The target is a phage terminase small subunit of the P27 family, from Lactobacillaceae.

Target sequence: MKSNNLSASPPDYLGGAARYMWRRIVPMLIEQYDVQKLDRTIVESLCINYQIMRLSYESIKEIGTQYETDGGLIKPNPAVSDIDKASKNLRSACDALGMTPKARVDLLDLAEPVDDGKNTMSQLKELMGDE

Starting minibinder sequence: SDEIRRDLLDAAKFLLRRAKEKLEETKDEKARKKARKYIRFLSNFIDLVKSGKVTKKKTRKFISMANDIAVIVLS

Here is the predicted structure of the unmutated complex.
């Protein structure tokens, strides 16, 4: 049988943090989990949920865990629950690929940008409860 | 910031493309109605981001809906 592995080159329609995530993780996913073309949408789900988590975290950094409405009420920032939801969807995608919880943590470590001033992925892991 | 705005735009464009593909791929009319609803929302959101008119409220709504949209269009 000829190889039917997923391409490490992300789809053209995937951009931003999701595109970065794809490039970082797919080589490992091929090597360790034999990820194939049929798994494309699962890997897309993994990458887009990673991007959603990052966008949610940026919202928390910018406005905090609460915000004031036009009427003066203080409400929770929905980004807090959005991180949790995206994290659960990311875990579901990892489970569908047969990954253990340890492998998921390692994958998120692999995706972390090399960055001296931002510890975004460590902070996201803390919010997700995966240490 | 410009990086966050570009990342929002890229996420919305990805979801819009997958929603359009879902609409073409499925014969289930309930799924097609959902895909049309998401396409309309995402198209409007993208226009707002491109024009610089997107609000914090609209951004929070997009981020919250993005999870639900991704589940549907990637399933």
């Amino acid at each position: 049988m000829k190889s039917n592995n997923l391409s490490a080159s992300p789809p053209d329609y995937l951009g931003g943090a999701a595109r970065y995530m794809w490039r970082r993780i797919v080589p490992m996913l091929i090597e360790q989990y034999d990820v194939q073309k049929l798994d494309r949408t699962i890997v897309e789900s993994l990458c887009i949920n990673y991007q959603i988590m990052r966008l949610s975290y940026e919202s928390i950094k910018e406005i905090g865990t609460q915000y004031e409405t036009d009427g003066g009420l203080i409400k929770p920032n929905p980004a807090v629950s959005d991180i949790d939801k995206a994290s659960k969807n990311l875990r579901s995608a990892c489970d569908a690929l047969g990954m253990t919880p340890k492998a998921r943590v390692d994958l998120l470590d692999l995706a972390e940008p090399v960055d001296d001033g931002k510890n975004t992925m460590s902070q996201l892991k803390e919010l997700m409860g995966d240490e | 910031s410009d990086e966050i705005r570009r990342d929002l735009l890229d996420a919305a464009k990805f979801l819009l493309r997958r929603a359009k593909e879902k609409l073409e791929e499925t014969k289930d009319e309930k799924a097609r109605k959902k895909a049309r609803k998401y396409i309309r929302f995402l198209s409007n959101f993208i226009d707002l981001v491109k024009s610089g008119k997107v609000t914090k409220k609209k951004t929070r709504k997009f981020i919250s809906m993005a999870n639900d949209i991704a589940v549907i269009v990637l399933s």

All structures and effects described here come from computational prediction, and real binding may differ.

Problem: The starting design is the template, the best design so far. What happens when Ala11, in the binder's helix 1, changes to Gly?

Solution: Computed binding goes down sharply. Ala11 rests against the target's Gln51, and with Gly the model finds no reliable placement for the binder. Losing the methyl group probably both removes that packing and loosens the helix.

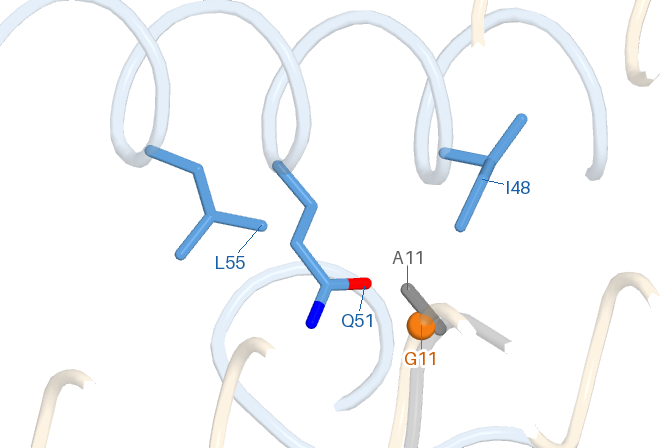
Ala11 to Gly near target Ile48, Gln51 and Leu55, with the old side chain gray, the new one orange and target residues blue. In every panel, a dashed line is a polar contact in that particular model; the description keeps to bonds found in a majority of the models.

Problem: In the binder's helix 3, what follows from Asn67 to Asp?

Solution: The edit is predicted to impair binding greatly. Asn67 lies against target Lys85 and Ala86, whereas the Asp variant has no dependable pose. Despite the neighboring lysine, a negative charge may be unwelcome so near target Asp82.

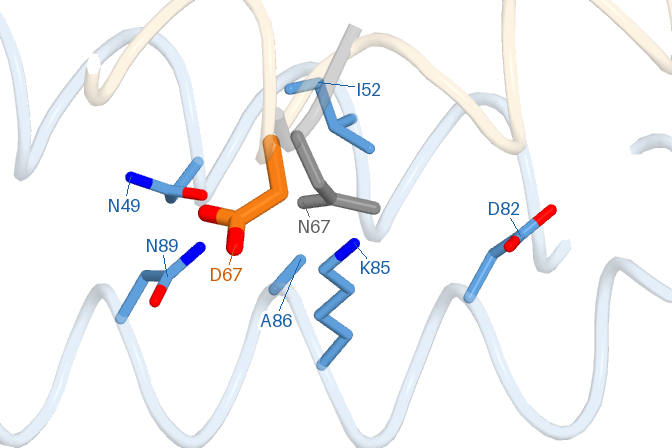
Asn67 to Asp, laid onto the template's pose, with target Asp82, Lys85 and Ala86.

Problem: How does the binder fare with Leu8 to Val in helix 1 and Ser64 to Asn in helix 3?

Solution: Computed binding falls a long way. Val8 still meets target Leu55, as Leu8 does, but Asn64 trades serine's hydrogen bond to target Asp82 for contact with Pro78. The binder shifts, and its Asp7 and Ala11 stop packing against target Gln51. Either edit could be responsible.

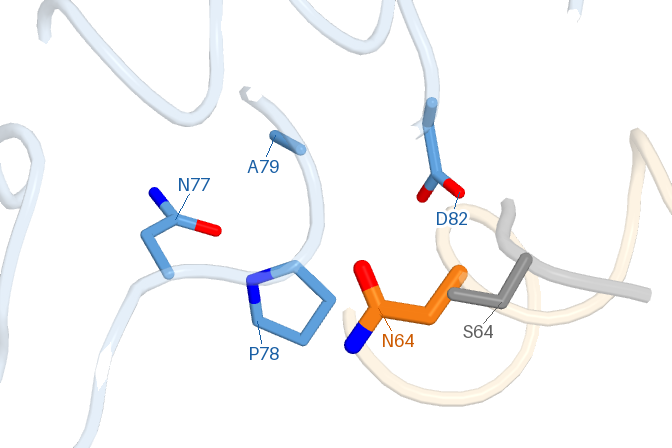
Ser64 to Asn beside target Pro78 and Asp82.

Problem: What does Ile63 to Asn do in the binder's helix 3?

Solution: It is predicted to impair binding severely. The isoleucine nestles against target Leu55, Ser56 and Asp82, and with Asn the docking becomes uncertain. A polar amide is probably a poor substitute for hydrocarbon beside that leucine.

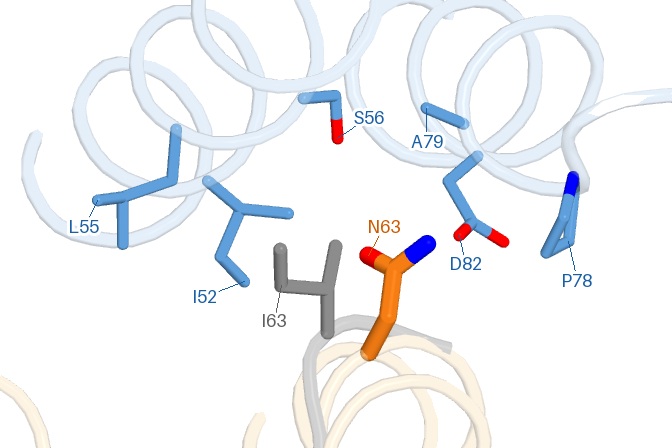
Ile63 to Asn, overlaid on the template's pose, with target Leu55, Ser56 and Asp82.

Problem: What comes of pairing Arg18 to Leu in helix 1 with Arg60 to Val in helix 3?

Solution: Computed binding drops steeply, and no convincing complex forms. In the template, Arg18 touches target Tyr13 and makes a salt bridge with Glu44, although it also sits near the like-charged Arg40. Binder Arg60 lies along target Tyr67 and Pro78. Both replacements give up length and charge, and their effects cannot be separated.

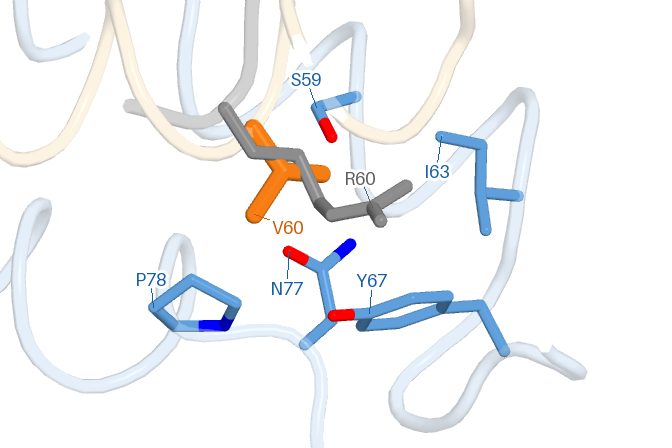
Arg60 to Val near target Tyr67 and Pro78.

Problem: This step combines Phe14 to Tyr in helix 1 with Ala70 to Glu in helix 3. Which way does it go?

Solution: Predicted binding is much weaker. Tyr14 keeps phenylalanine's packing with target Tyr13, Leu14 and Ile48, and now hydrogen-bonds to Glu44. Where Ala70 only grazes target Ile48, Glu70 hydrogen-bonds to Ser45, Asn49 and Asn89. Yet the pose moves, and packing is lost elsewhere, including that of binder Ile63 on target Leu55. The new bonds apparently do not repay the disturbed fit.

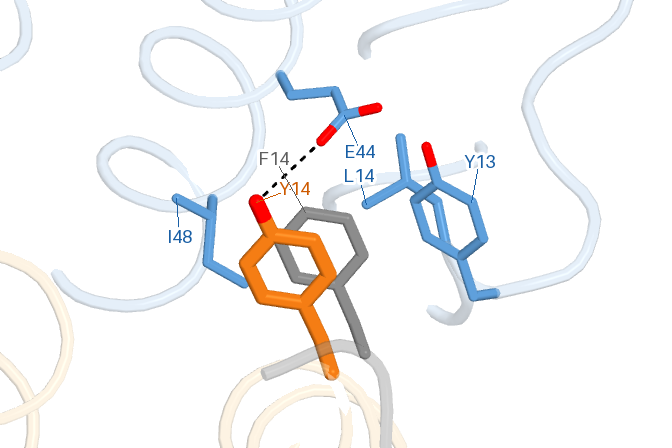
Phe14 to Tyr among target Tyr13, Leu14, Glu44 and Ile48.

Problem: What is the effect of Lys56 to Ile, in helix 3?

Solution: Computed binding goes down heavily, and the binder's position becomes unclear. Lys56 has no lasting contact with the target in this template, so the contacts do not explain the loss.

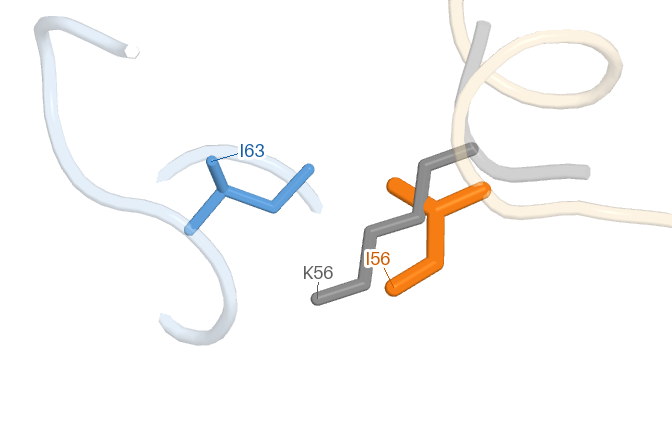
Lys56 to Ile, with the target's Ile63.

Problem: How does helix 1 respond to Asp7 to Asn?

Solution: The edit is predicted to impair binding greatly. Asp7 hydrogen-bonds to the backbone of target Ala17 and to Gln51, and packs against Gln51 and Leu55. Asn keeps only the backbone bond. A carboxylate, which accepts hydrogen bonds at both oxygens, seems better able to span these partners.

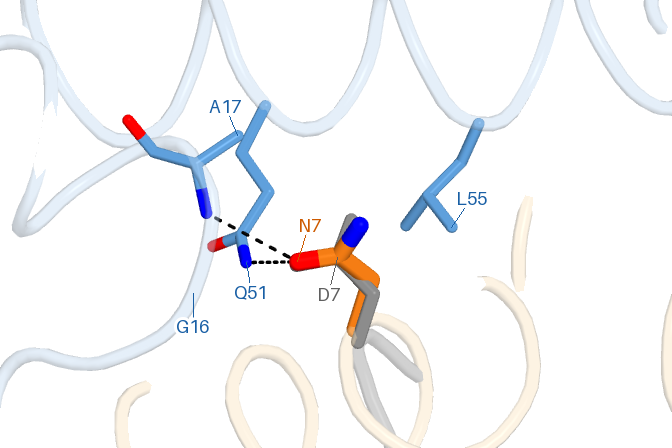
Asp7 to Asn with target Ala17, Gln51 and Leu55.

Problem: What about Arg18 to Gln on its own?

Solution: Computed binding falls sharply, with no trustworthy pose. Gln is polar but cannot replace arginine's salt bridge to target Glu44. Together with the Leu variant, this suggests that a positive charge is useful here.

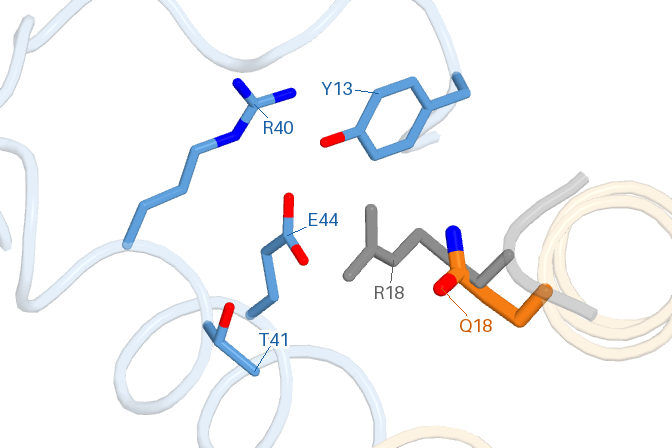
Arg18 to Gln near target Tyr13, Arg40 and Glu44.

Problem: What happens when Ala11 to Gly is joined by Ala66 to Ile in helix 3?

Solution: The pair is predicted to impair binding severely. The alanines sit against target Gln51 and Ile52 respectively, and the variant finds no settled docking. Ile66 may crowd its neighbor, but Gly11 alone already causes such a loss, so little can be concluded about position 66.

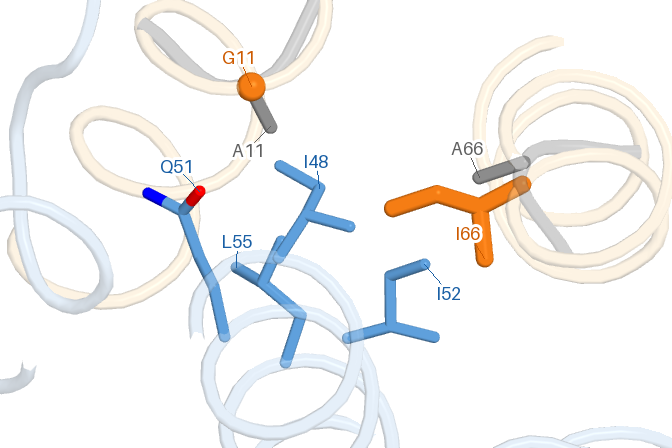
Ala66 to Ile and Ala11 to Gly, laid onto the template's pose, with target Gln51 and Ile52.

Problem: And if Arg18 to Leu comes with Arg60 to Gln?

Solution: Computed binding again drops steeply, leaving the pose uncertain. Gln is longer and more polar than Val, but there is no sign of it recovering arginine's packing on target Tyr67 and Pro78. Since Leu18 also removes the salt bridge to target Glu44, the share of position 60 remains unknown.

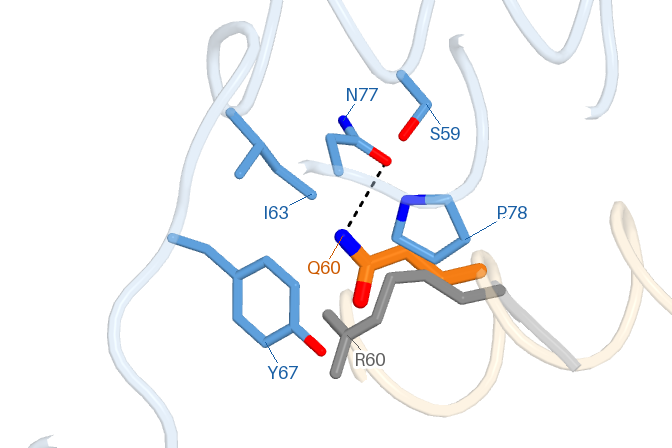
Arg60 to Gln beside target Tyr67 and Pro78.

Problem: Near the end of helix 3, what does Leu74 to Phe do?

Solution: It is predicted to improve binding. Leu74 meets only target Ser45, while the ring spreads across Thr41, Glu44, Ser45 and Ile48. That broader coverage of the target helix probably outweighs a side effect: binder Arg18 loses its contact with target Tyr13 and its salt bridge to Glu44. The Phe74 design becomes the template.

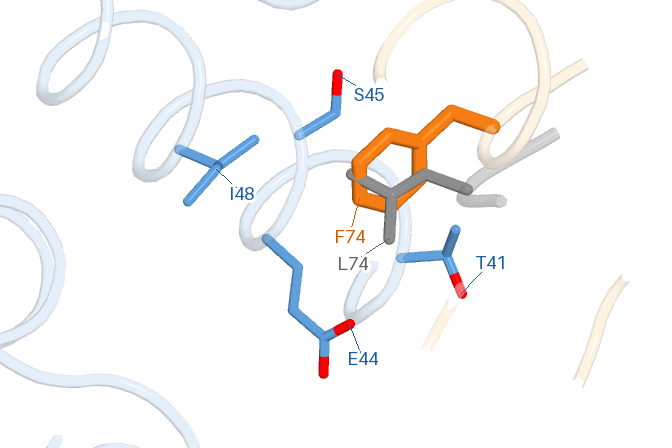
Leu74 to Phe against target Thr41, Glu44, Ser45 and Ile48.

Problem: On this template, what follows from Leu8 to Arg?

Solution: Computed binding goes down by a wide margin. Leu8 packs against target Leu55, but Arg finds no steady partner. The binder shifts, and its Ile63 and Ser64 lose their hold on target Asp82. This hydrophobic contact seems to help position both binder helices.

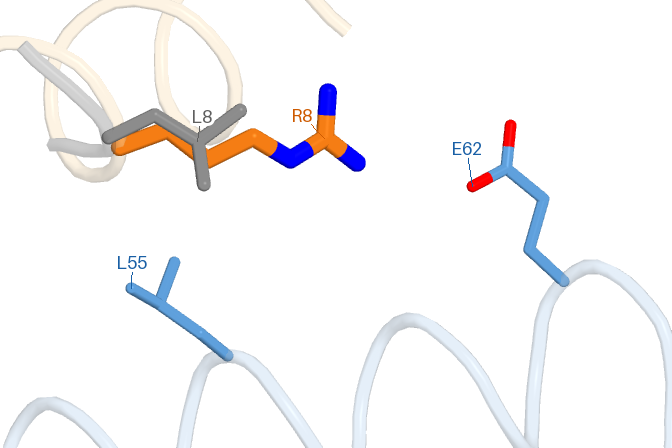
Leu8 to Arg near target Leu55 and Glu62.

Problem: How does Phe14 to Leu fare?

Solution: It is predicted to impair binding greatly. The new side chain still reaches target Tyr13, Leu14 and Ile48, but not Glu44. Binder Asp7 also lets go of target Gln51, and binder Asn67 of target Ala86. The full ring may be needed to seat helix 1.

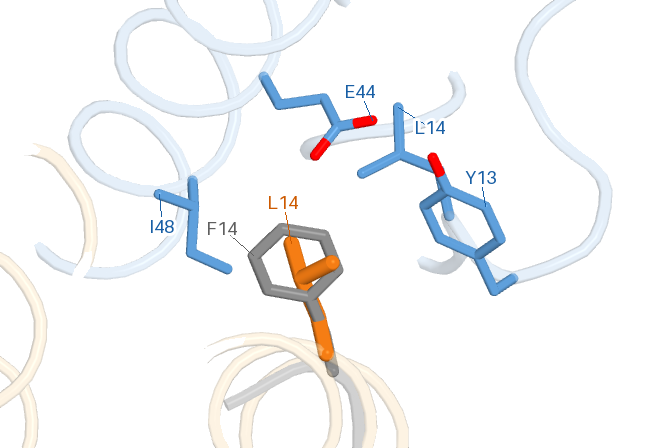
Phe14 to Leu among target Tyr13, Leu14, Glu44 and Ile48.

Problem: What results from Lys56 to Pro with Ala70 to Gln, both in helix 3?

Solution: Computed binding goes down. Lys56 just brushes target Glu62, and Pro makes no stable contact. Gln70 turns alanine's faint contact with target Asn49 and Ile52 into a hydrogen bond to Asn49, but binder Phe74 slips off target Glu44. Proline may strain the helix or Gln may crowd the interface; this step cannot tell which.

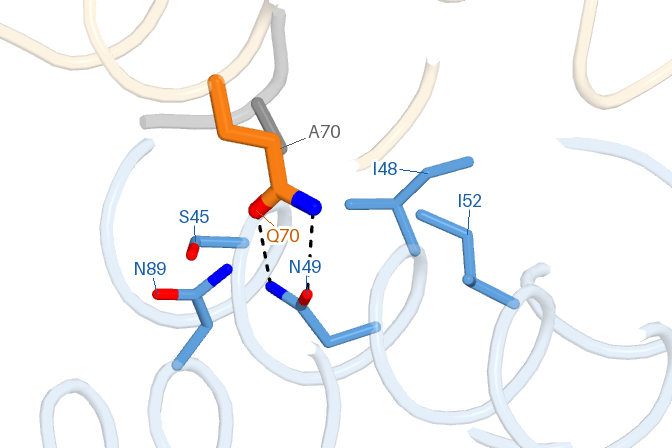
Ala70 to Gln near target Asn49 and Ile52.

Problem: In helix 1, what comes of Arg18 to Lys together with Glu24 to Ala?

Solution: Computed binding goes up. In this template Arg18 only skims target Thr41 and Glu44, whereas Lys restores the salt bridge to Glu44, though close to the positive Arg40. Position 24 makes no regular target contact before or after, and binder Asn67 loses its packing on target Ala86. The salt bridge is a plausible cause, but neither edit is tested alone. Both enter the template.

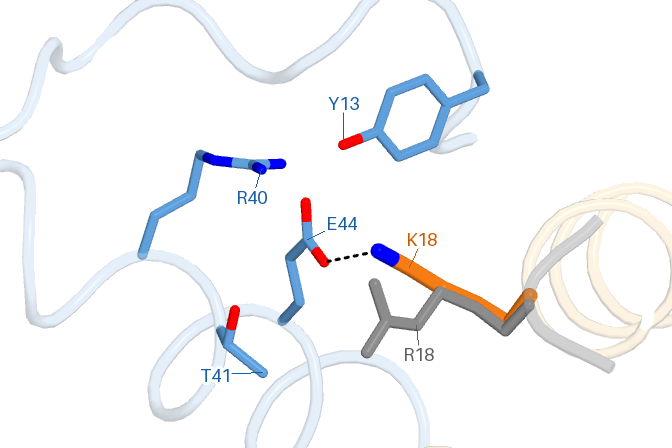
Arg18 to Lys with target Arg40, Thr41 and Glu44.

Problem: What does Asp7 to Met do?

Solution: It is predicted to impair binding. Met lies against target Arg54, Leu55 and Glu58, giving up aspartate's hydrogen bonds to Ala17 and Gln51. Binder Phe14 gains contact with target Cys47, while a salt bridge that the template makes between binder Lys56 and target Glu62 disappears. Extra packing apparently cannot replace the polar anchor.

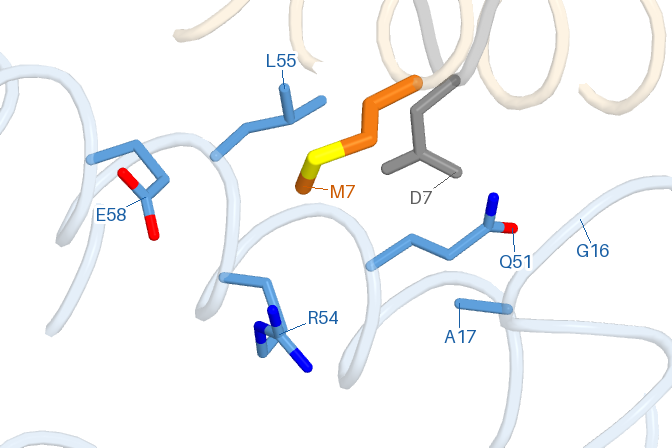
Asp7 to Met with target Ala17, Gln51, Arg54, Leu55 and Glu58.

Problem: What happens when Leu8 to Arg is paired with Ser64 to His?

Solution: Computed binding falls sharply, and the model cannot place the binder with confidence. The template's packing on target Leu55 and its serine hydrogen bond to target Asp82 are both at stake. His may be too bulky, but Arg8 is already very damaging without it.

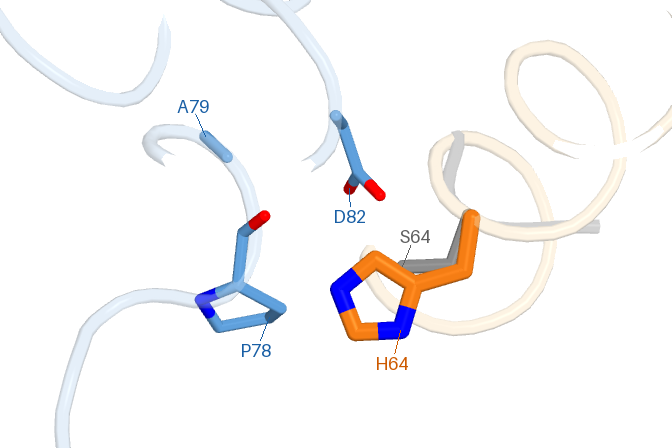
Ser64 to His, overlaid on the template's pose, with target Pro78, Ala79 and Asp82.

Problem: In helix 1, what is the effect of Asp10 to Ser?

Solution: Computed binding stays about level. Both residues touch target Gly15, and Ser swaps a hydrogen bond to the backbone of target Gly16 for one to Gln51. The backbone of binder Asp7 also gains a bond to that glutamine. The exchange seems roughly even, and the template keeps Asp10.

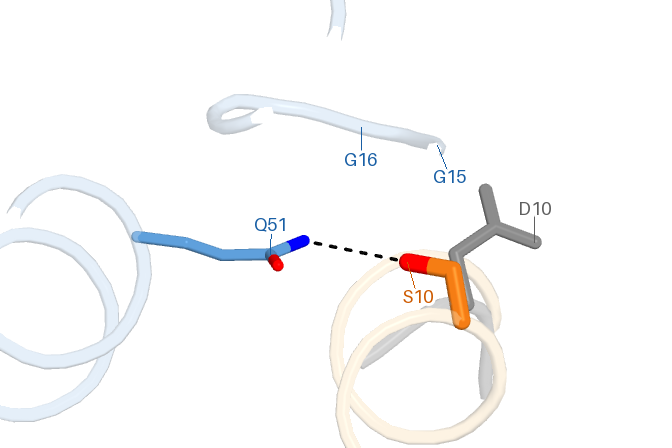
Asp10 to Ser beside target Gly15, Gly16 and Gln51.

The best design overall carries Leu74 to Phe, Arg18 to Lys and Glu24 to Ala. It is predicted to bind far better than the starting design, with a confidently modelled interface.

Final sequence: SDEIRRDLLDAAKFLLRKAKEKLAETKDEKARKKARKYIRFLSNFIDLVKSGKVTKKKTRKFISMANDIAVIVFS

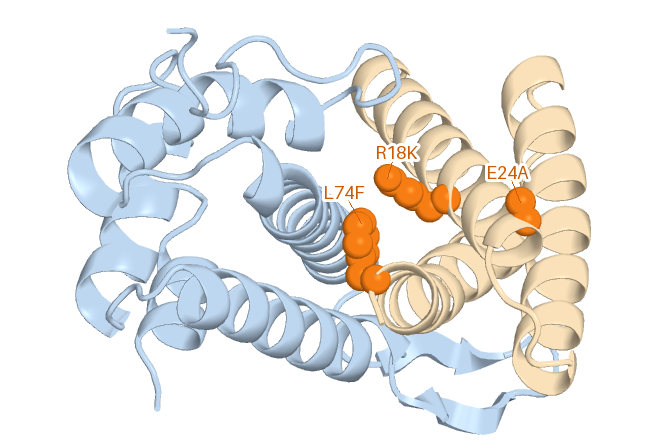
The final complex, with the target pale blue, the binder pale orange and side chains that differ from the start as orange spheres.

Against this target, the predictions favor hydrophobic packing framed by well-placed polar groups. In binder helix 1, that means Asp7 bonding to target Ala17 and Gln51, Leu8 on target Leu55, Ala11 against target Gln51, and Phe14 beside target Tyr13, Leu14 and Ile48. Position 18 does best with a positive side chain that reaches target Glu44, while position 10 accepts Asp or Ser.

In binder helix 3, they favor hydrophobic Ile63 on target Leu55, neutral Asn67 by target Lys85, Lys56 near target Glu62, and an aromatic ring at 74 over target Thr41, Glu44 and Ser45. Keeping Arg60, Ser64, Ala66 and Ala70 is prudent, though they are changed only in paired edits. The predictions argue against glycine at 11, charge at 8 or 67, an amide at 7, 18 or 63, a smaller side chain at 14, and new hydrogen bonds that come at the expense of existing packing.